Designing an antibody Fv against an Oncorhynchus UPAR/Ly6 domain-containing protein

The site on this target, a UPAR/Ly6 domain-containing protein from Oncorhynchus, mixes aromatic and aliphatic side chains with charged and polar groups. A binder must repay the cost of stripping water from whatever it covers. All structures and binding effects here are computed predictions rather than measurements.

Target: VFVFCTGFLLFTVDCCGLRCNLCIGNGCRNTVETCRIDHDTCATVIFKYPLPISYFKRCMKMSAYMLLGSNKDIDAYCCTTNQCN

Starting design: VH: QVQLQESGPGLVKPSETLSLTCTVSGGPILRNFYGWGWIRQPPGKGLEWIGSIDVAGDTYYNPSLKSRVTISVDTSKNQFSLKMNSMTAADTAVYYCAREKEVYDDESSLLIPSYFDYWGQGTLVTVSS VL: QSALTQPPSVSGAPGQRVAISCTGSSAKTGGGLIIHWYQQLPRTAPKLLIYGGSKRPSGVPDRFSGSQSGTSASLVITGLQPEDEADYFCQSYDSSTSTVVFGTGTKVTVL

Here is the predicted structure of the unmutated complex.
């Protein structure tokens, strides 16, 4: 599985840094978190196995996102503008 | 149901390196955004967090131990491990592994951070000649 | 490192109410105000008792309750039972240092 991310070289910085959708846990609703300086992407990560499918959305390091996306049982998506995930 | 089990030597000589492994059963380590932590308890004393590793492989360590601790994960064996260098008698303790969780709470509109919902039974490590 | 202070011990007779405090350091607080509680029965691993200040995991009796305000938190046990004799630890997360902090621990004795 190849992983790709729009805008992965740069991120938008405002007065509070990158802001991403946050969704952790079964049945979650999107809320917003402000990323730590070392988290430079907004990610969505889907665990396809074992069933049922689970997922999360949050700020992540690009390097961590790429590592997860190399796993055949995981789909990972990222972007670098506020709340793009 | 997820279960955690510590394994490793019960006796370590001073100045040597402790290596412990936590085997996770009942579900894969790569599932949801969980962390995986090590906590120790010297006999008759309180709990001390050693460090944690999350699903993305980021590690977090107690500053007082950071220089001599490494936590790693082996997803193919569904295990995570603790390595602690330069052991002394003060490091004698029961060592626990535990699953670390975060959850968003709609009622308070806050992320509830870093609590440990499943623990291993613990393994005593004694540092002695 | 931040500290969470608990009384070393509390005691009560069966059926009574006991409360355990957990107070953050006045020198600077870490981890915000969200406190978790663990029960450790003799010679066993800790078990999650209260999370998120006041939430009970499945299987924890409702005679255990938690609350928090400001820099302090409280675990209350009503209807004290002999099996509640254990050590109790509070715990927080210090977001400024990305570290977990446990409280000093409280031994509950049932008279």
């Amino acid at each position: 599985v190849f992983v790709f991310c729009t805008g992965f070289l740069l991120f938008t910085v405002d007065c509070c840094g990158l802001r991403c959708n946050l969704c952790i846990g079964n049945g979650c609703r999107n809320t917003v978190e402000t990323c730590r300086i070392d988290h430079d992407t907004c990610a969505t990560v889907i665990f396809k196995y074992p069933l049922p499918i689970s997922y999360f959305k949050r700020c992540m390091k690009m390097s961590a996102y790429m590592l997860l996306g190399s796993n055949k049982d995981i789909d990972a998506y990222c972007c670098t503008t506020n709340q793009c995930n | 149901q997820v279960q955690l089990q510590e394994s490793g030597p019960g006796l370590v000589k001073p100045s040597e390196t402790l290596s412990l492994t936590c085997t996770v059963s009942g579900g894969p380590i790569l599932r949801n955004f969980y962390g995986w932590g090590w906590i120790r308890q010297p006999p008759g004393k309180g709990l001390e967090w050693i460090g944690s590793i999350d699903v993305a492989g980021d590690t977090y360590y107690n500053p007082s131990l950071k220089s001599r601790v490494t936590i790693s994960v082996d997803t193919s064996k569904n295990q995570f491990s603790l390595k602690m260098n330069s052991m002394t008698a003060a490091d004698t303790a029961v060592y626990y592994c535990a699953r670390e969780k975060e959850v968003y709470d709609d009622e308070s509109s806050l992320l509830i951070p870093s609590y440990f919902d499943y623990w291993g039974q613990g393994t005593l490590v004694t540092v002695s000649s | 490192q931040s500290a969470l202070t608990q009384p070393p011990s509390v005691s009560g007779a069966p059926g009574q109410r006991v409360a355990i405090s957990c107070t953050g350091s006045s020198a600077k607080t870490g981890g915000g105000l969200i406190i978790h509680w663990y029960q450790q029965l003799p010679r066993t691993a800790p078990k999650l008792l209260i999370y998120g200040g006041s939430k009970r995991p499945s299987g924890v009796p409702d005679r255990f309750s938690g609350s928090q305000s400001g820099t302090s938190a409280s675990l209350v046990i009503t209807g004290l039972q002999p099996e509640d004799e254990a050590d109790y630890f509070c715990q927080s997360y210090d977001s400024s240092t990305s570290t977990v902090v446990f409280g000093t621990g409280t031994k509950v004795t049932v008279l």

Binder residues are marked HC (heavy chain) or LC (light chain); all others belong to the target. Numbering runs sequentially along each chain.

Problem. HC N32 grazes target F47, S54, Y55 and F56, and HC D106 grazes R29. True or false: HC N to S at position 32, with D to H at position 106, would boost affinity.

Solution. False; predicted affinity goes down, and the start remains the working design. The variant cannot be placed reliably, so contacts offer no explanation.

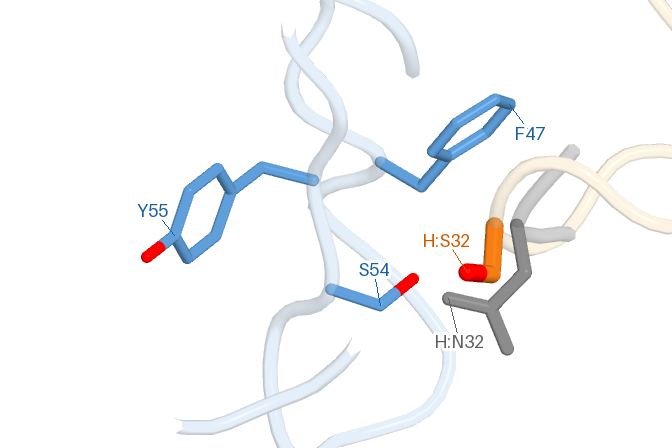
HC N to S at position 32 near F47, S54 and Y55, with the old side chain gray, the new orange and target residues blue. Each close-up shows one of several predicted models, with close polar atoms joined by dashes; the description keeps to bonds found in a majority of the models.

Problem. HC N32 skims that same patch, while HC S108 has no lasting contact. Does HC N to D at position 32, with S to D at position 108, leave binding intact?

Solution. Yes, and predicted binding improves, so both are kept. HC D32 hydrogen-bonds to target S54, and neighboring HC R31 gains F47 packing and a hydrogen bond to the Y49 backbone. HC D108 finds no steady partner, though the substitutions' effects cannot be separated.

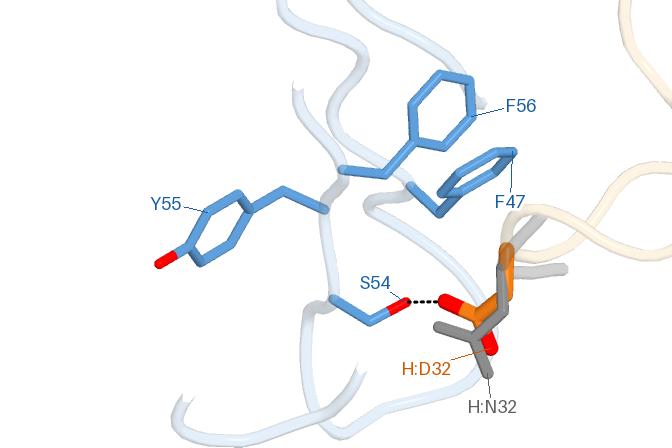
HC N to D at position 32 near target F47, S54 and F56.

Problem. HC F33 rests against target F56 and R58, HC V55 against F56, and HC Y104 against T31. Is it worth combining HC F to S at position 33, V to D at position 55 and Y to K at position 104?

Solution. Probably not; binding is predicted to fall sharply. No dependable pose emerges. Replacing three packing side chains with polar ones plausibly removes too much hydrophobic contact.

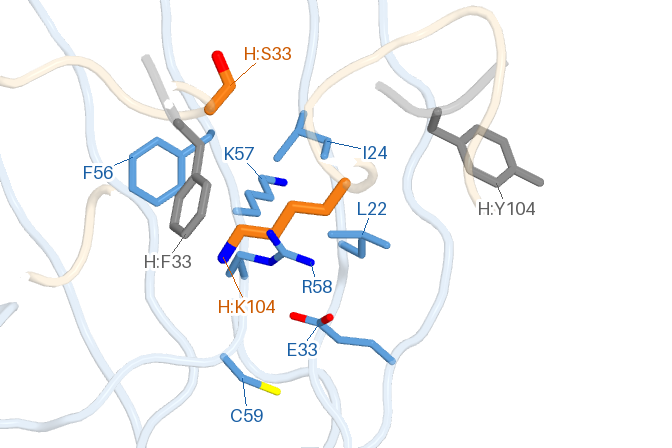
HC F to S at position 33 and Y to K at position 104, overlaid on the earlier pose near target I24, F56 and R58.

Problem. HC R31 contacts target F47 and P50 and hydrogen-bonds to S54 and the backbones of Y49, P50 and P52. With HC R to I at position 31, is binding tightened or loosened?

Solution. Greatly loosened, by the look of the prediction, which yields no trustworthy pose. Isoleucine's side chain cannot donate hydrogen bonds, so an anchor is probably lost.

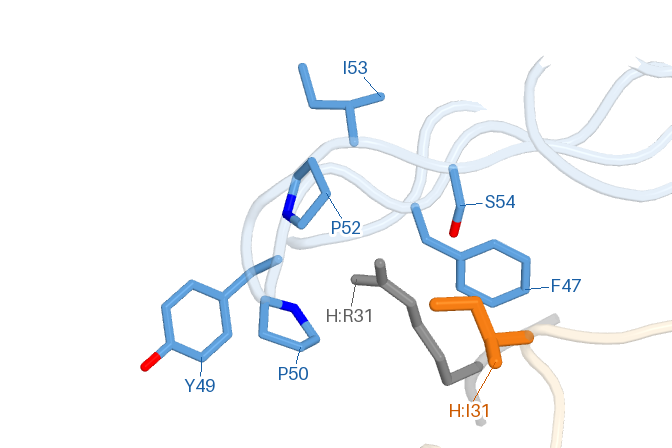
HC R to I at position 31 near target Y49, P50, P52 and S54.

Problem. HC G57 brushes target K61; LC G53 has no steady contact. Should HC G to L at position 57, with LC G to A at position 53, be considered a gain-of-binding variant?

Solution. No, it loses predicted binding and is dropped. HC L57 reaches target L67 and HC F33 gains I24, but HC L30 leaves I74. That loss may outweigh the gains.

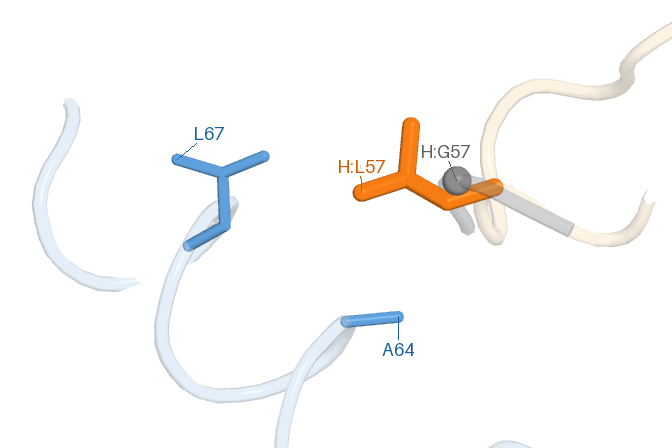
HC G to L at position 57 near target A64 and L67.

Problem. HC D32 hydrogen-bonds to target S54, HC G57 brushes K61, and HC L110 lacks a stable contact. What happens to binding with HC D to L at position 32, G to L at position 57 and L to H at position 110?

Solution. Predicted binding increases, and all three enter the working design. HC L32 nestles against target I24, F47 and F56, and HC L57 against helical A64, L67 and L68; HC H110 remains unengaged. The pose shifts, and HC R31 loses its bonds to Y49 and P50. Covering two hydrophobic patches probably more than compensates.

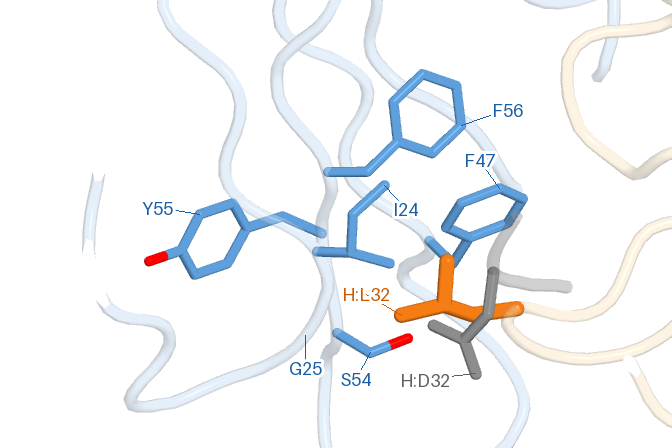
HC D to L at position 32 near target I24, F47 and F56.

Problem. HC P28 contacts target Y49, HC L30 meets L68 and I74, and HC F33 covers I24 and G25. True or false: HC P to R at position 28, L to M at position 30 and F to W at position 33 would boost affinity.

Solution. False; computed affinity stays about level, and none is kept. HC R28 adds a salt bridge to target D73, HC M30 retains both partners, and HC W33 holds only I24. Small gains and losses may cancel.

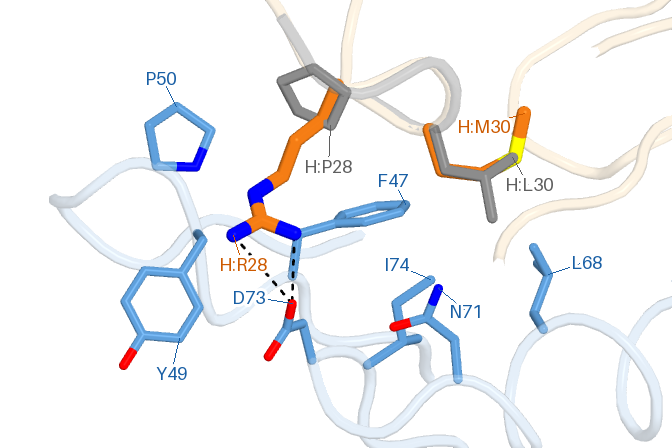
HC L to M at position 30 and P to R at position 28 near target Y49, L68, D73 and I74.

Problem. HC R31 now only leans on target P50, and HC Y115 has no steady partner. Does HC R to I at position 31, with Y to W at position 115, leave binding intact?

Solution. Yes, and modelled binding improves; both carry forward. HC I31 keeps P50, while HC W115 makes no lasting contact. Elsewhere, HC Y104 gains I24 and HC S109 gains L22. Isoleucine is probably tolerated now because arginine's hydrogen bonds are already gone, though either substitution could supply the gain.

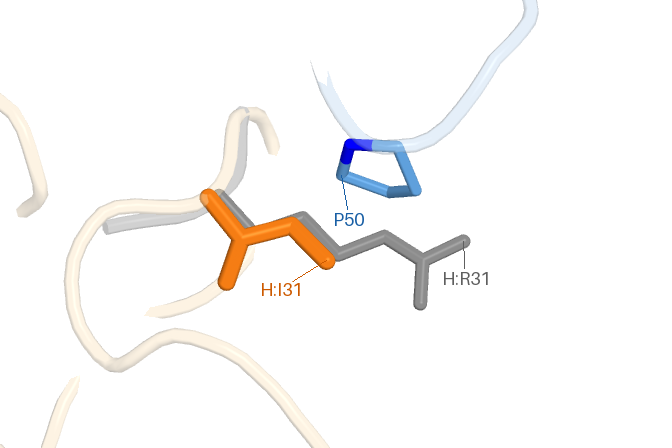
HC R to I at position 31 beside target P50.

Problem. HC L57 lies against target A64, L67 and L68, and HC Y104 against I24. Is HC L to E at position 57, with Y to Q at position 104, worth it?

Solution. Probably not; a large fall in binding is predicted. New hydrogen bonds link the HC E57 backbone to K61 and HC Q104 to the I24 backbone, but these positions stop packing against L68 and I24. Burying a carboxylate and losing an aromatic ring may both be costly.

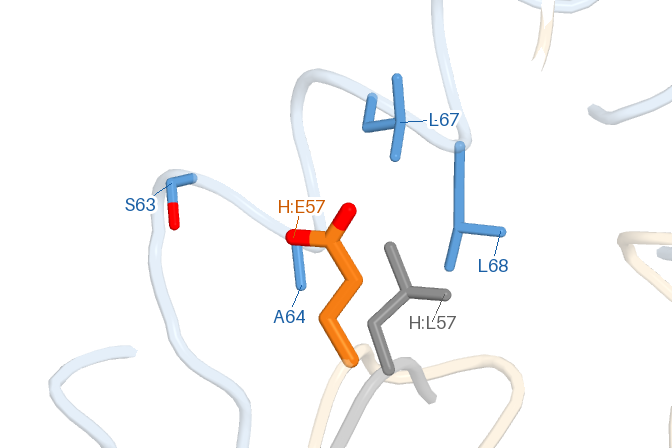
HC L to E at position 57 near target A64, L67 and L68.

Problem. HC P28 touches target Y49, and HC S109 touches L22. With HC P to L at position 28 and S to T at position 109, is binding tightened or loosened?

Solution. Seemingly neither in the prediction, so the working design stands. HC L28 keeps Y49, HC T109 only skims L22 and T31, and HC A56 gains F56, suggesting an even trade.

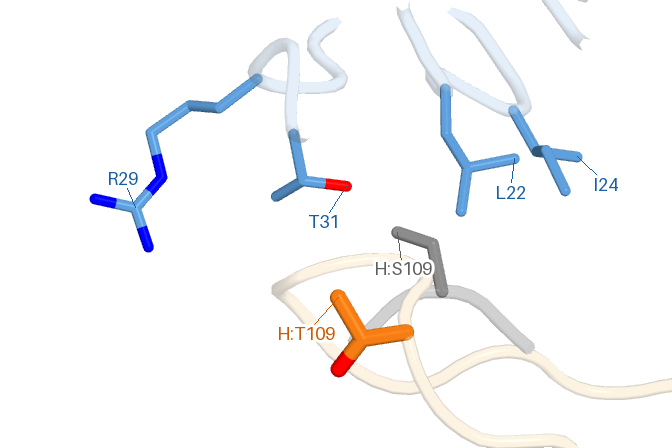
HC S to T at position 109 near target L22 and T31.

Problem. LC I34 makes no consistent target contact. Should LC I to V at position 34 count as a gain-of-binding variant?

Solution. No, it is predicted to be neutral and is not kept. Valine also lacks a target partner, so the missing carbon probably matters little.

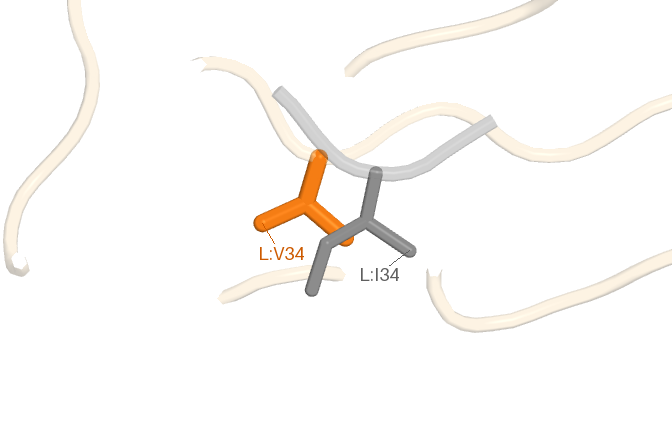
LC I to V at position 34, with no target residue nearby.

Problem. HC P113, in the third heavy-chain binding loop, has no steady target contact. What happens to binding with HC P to S at position 113?

Solution. Computed binding increases, and serine joins the working design. It makes no lasting contact itself, although HC A56 gains target F56. Removing proline may relax the loop, but the contacts do not establish a cause.

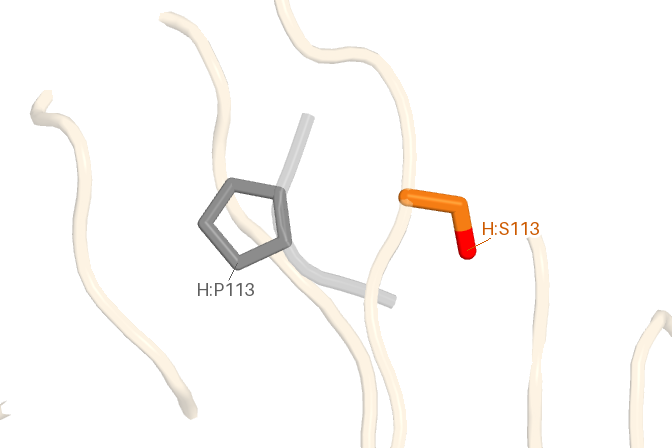
HC P to S at position 113, with the old binder overlaid on the new pose and no target residue nearby.

Problem. HC L32 sits against target F47, S54, Y55 and F56. True or false: HC L to K at position 32 would boost affinity.

Solution. False; predicted affinity drops steeply. HC K32 still meets the three aromatic residues and hydrogen-bonds to the Y55 backbone, while HC D54 and HC D58 gain salt bridges to target R58. Burying lysine's charge probably costs more than these repay.

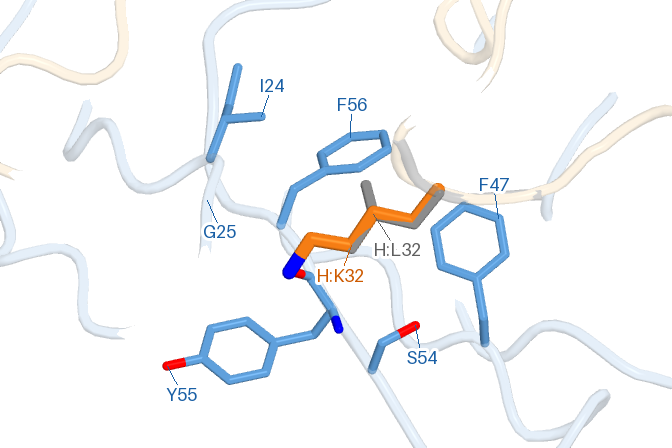
HC L to K at position 32 near target F47, Y55 and F56.

Problem. HC L32 occupies that patch, and HC V55 shares target F47 and F56. Does HC L to R at position 32, with V to P at position 55, leave binding intact?

Solution. No, it impairs predicted binding. HC R32 contacts I24, F47 and F56 and hydrogen-bonds to the I24 backbone, but HC P55 makes only glancing contacts. HC P28 loses Y49 and HC I31 loses P50. Buried charge and looser packing may both contribute.

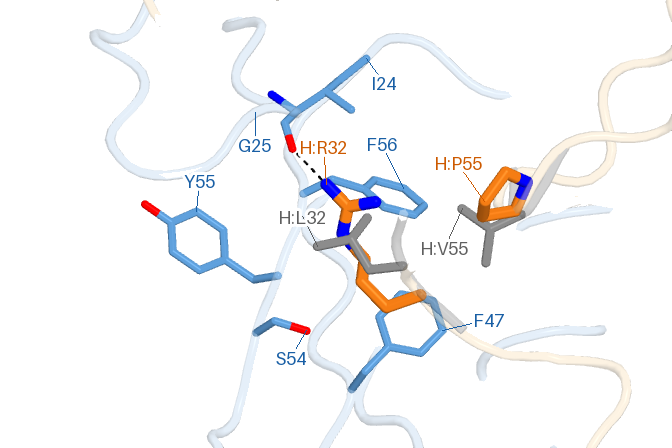
HC L to R at position 32 and V to P at position 55 near target I24, F47 and F56.

Problem. HC D58 forms a salt bridge with target R36 and a hydrogen bond with H39; HC D108 grazes L22 and T31. What happens to binding with HC D to K at position 58 and D to E at position 108?

Solution. Predicted binding decreases greatly. The HC E108 backbone hydrogen-bonds to T31, but HC K58 merely rests on H39 and brings its positive charge near target R58. Trading attraction for repulsion is a likely cause.

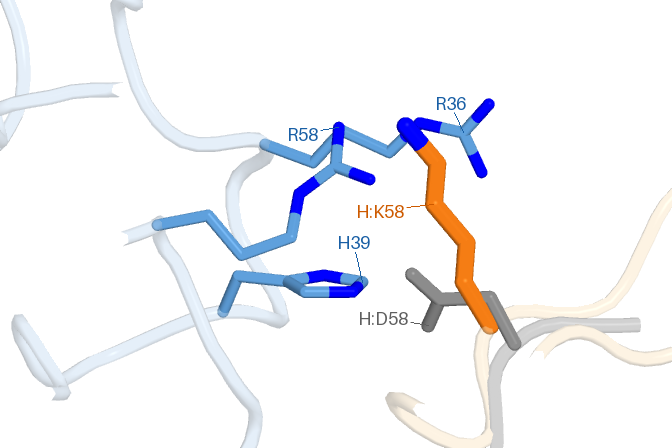
HC D to K at position 58 near target R36, H39 and R58.

The best design, predicted to bind far better than the start, carries HC substitutions I31, L32, L57, D108, H110, S113 and W115, with the LC unchanged.

Final design: VH: QVQLQESGPGLVKPSETLSLTCTVSGGPILILFYGWGWIRQPPGKGLEWIGSIDVALDTYYNPSLKSRVTISVDTSKNQFSLKMNSMTAADTAVYYCAREKEVYDDEDSHLISSWFDYWGQGTLVTVSS VL: QSALTQPPSVSGAPGQRVAISCTGSSAKTGGGLIIHWYQQLPRTAPKLLIYGGSKRPSGVPDRFSGSQSGTSASLVITGLQPEDEADYFCQSYDSSTSTVVFGTGTKVTVL

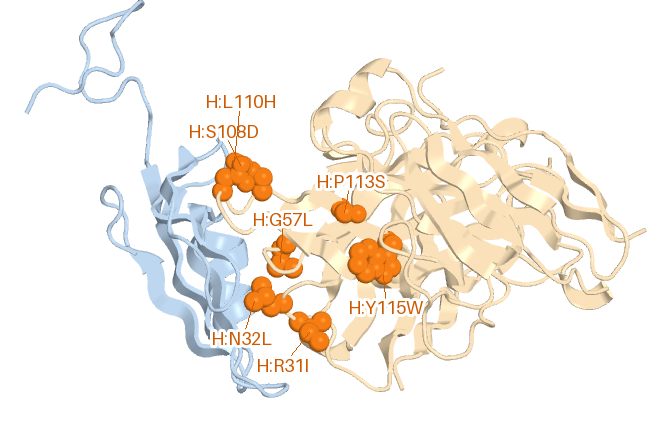
The final complex, target pale blue and binder pale orange, with substituted side chains as orange spheres.

The predictions favor a largely hydrophobic heavy-chain interface. Aliphatic HC L32 and HC V55 cover target F47 and F56, HC L57 meets the helix, and HC L30 spans L68 and I74. Aromatic HC F33 and HC Y104 cover I24, while acidic HC D58 and HC E107 pair with target R36 and R29, respectively. HC position 31 appears to need arginine while it hydrogen-bonds to the target backbone, but accepts isoleucine after the pose shifts.

The predictions most clearly disfavor lysine at HC position 32. Combined substitutions also caution against arginine there, charge at HC position 57, positive charge at HC position 58, and polar replacements at HC positions 33, 55 and 104.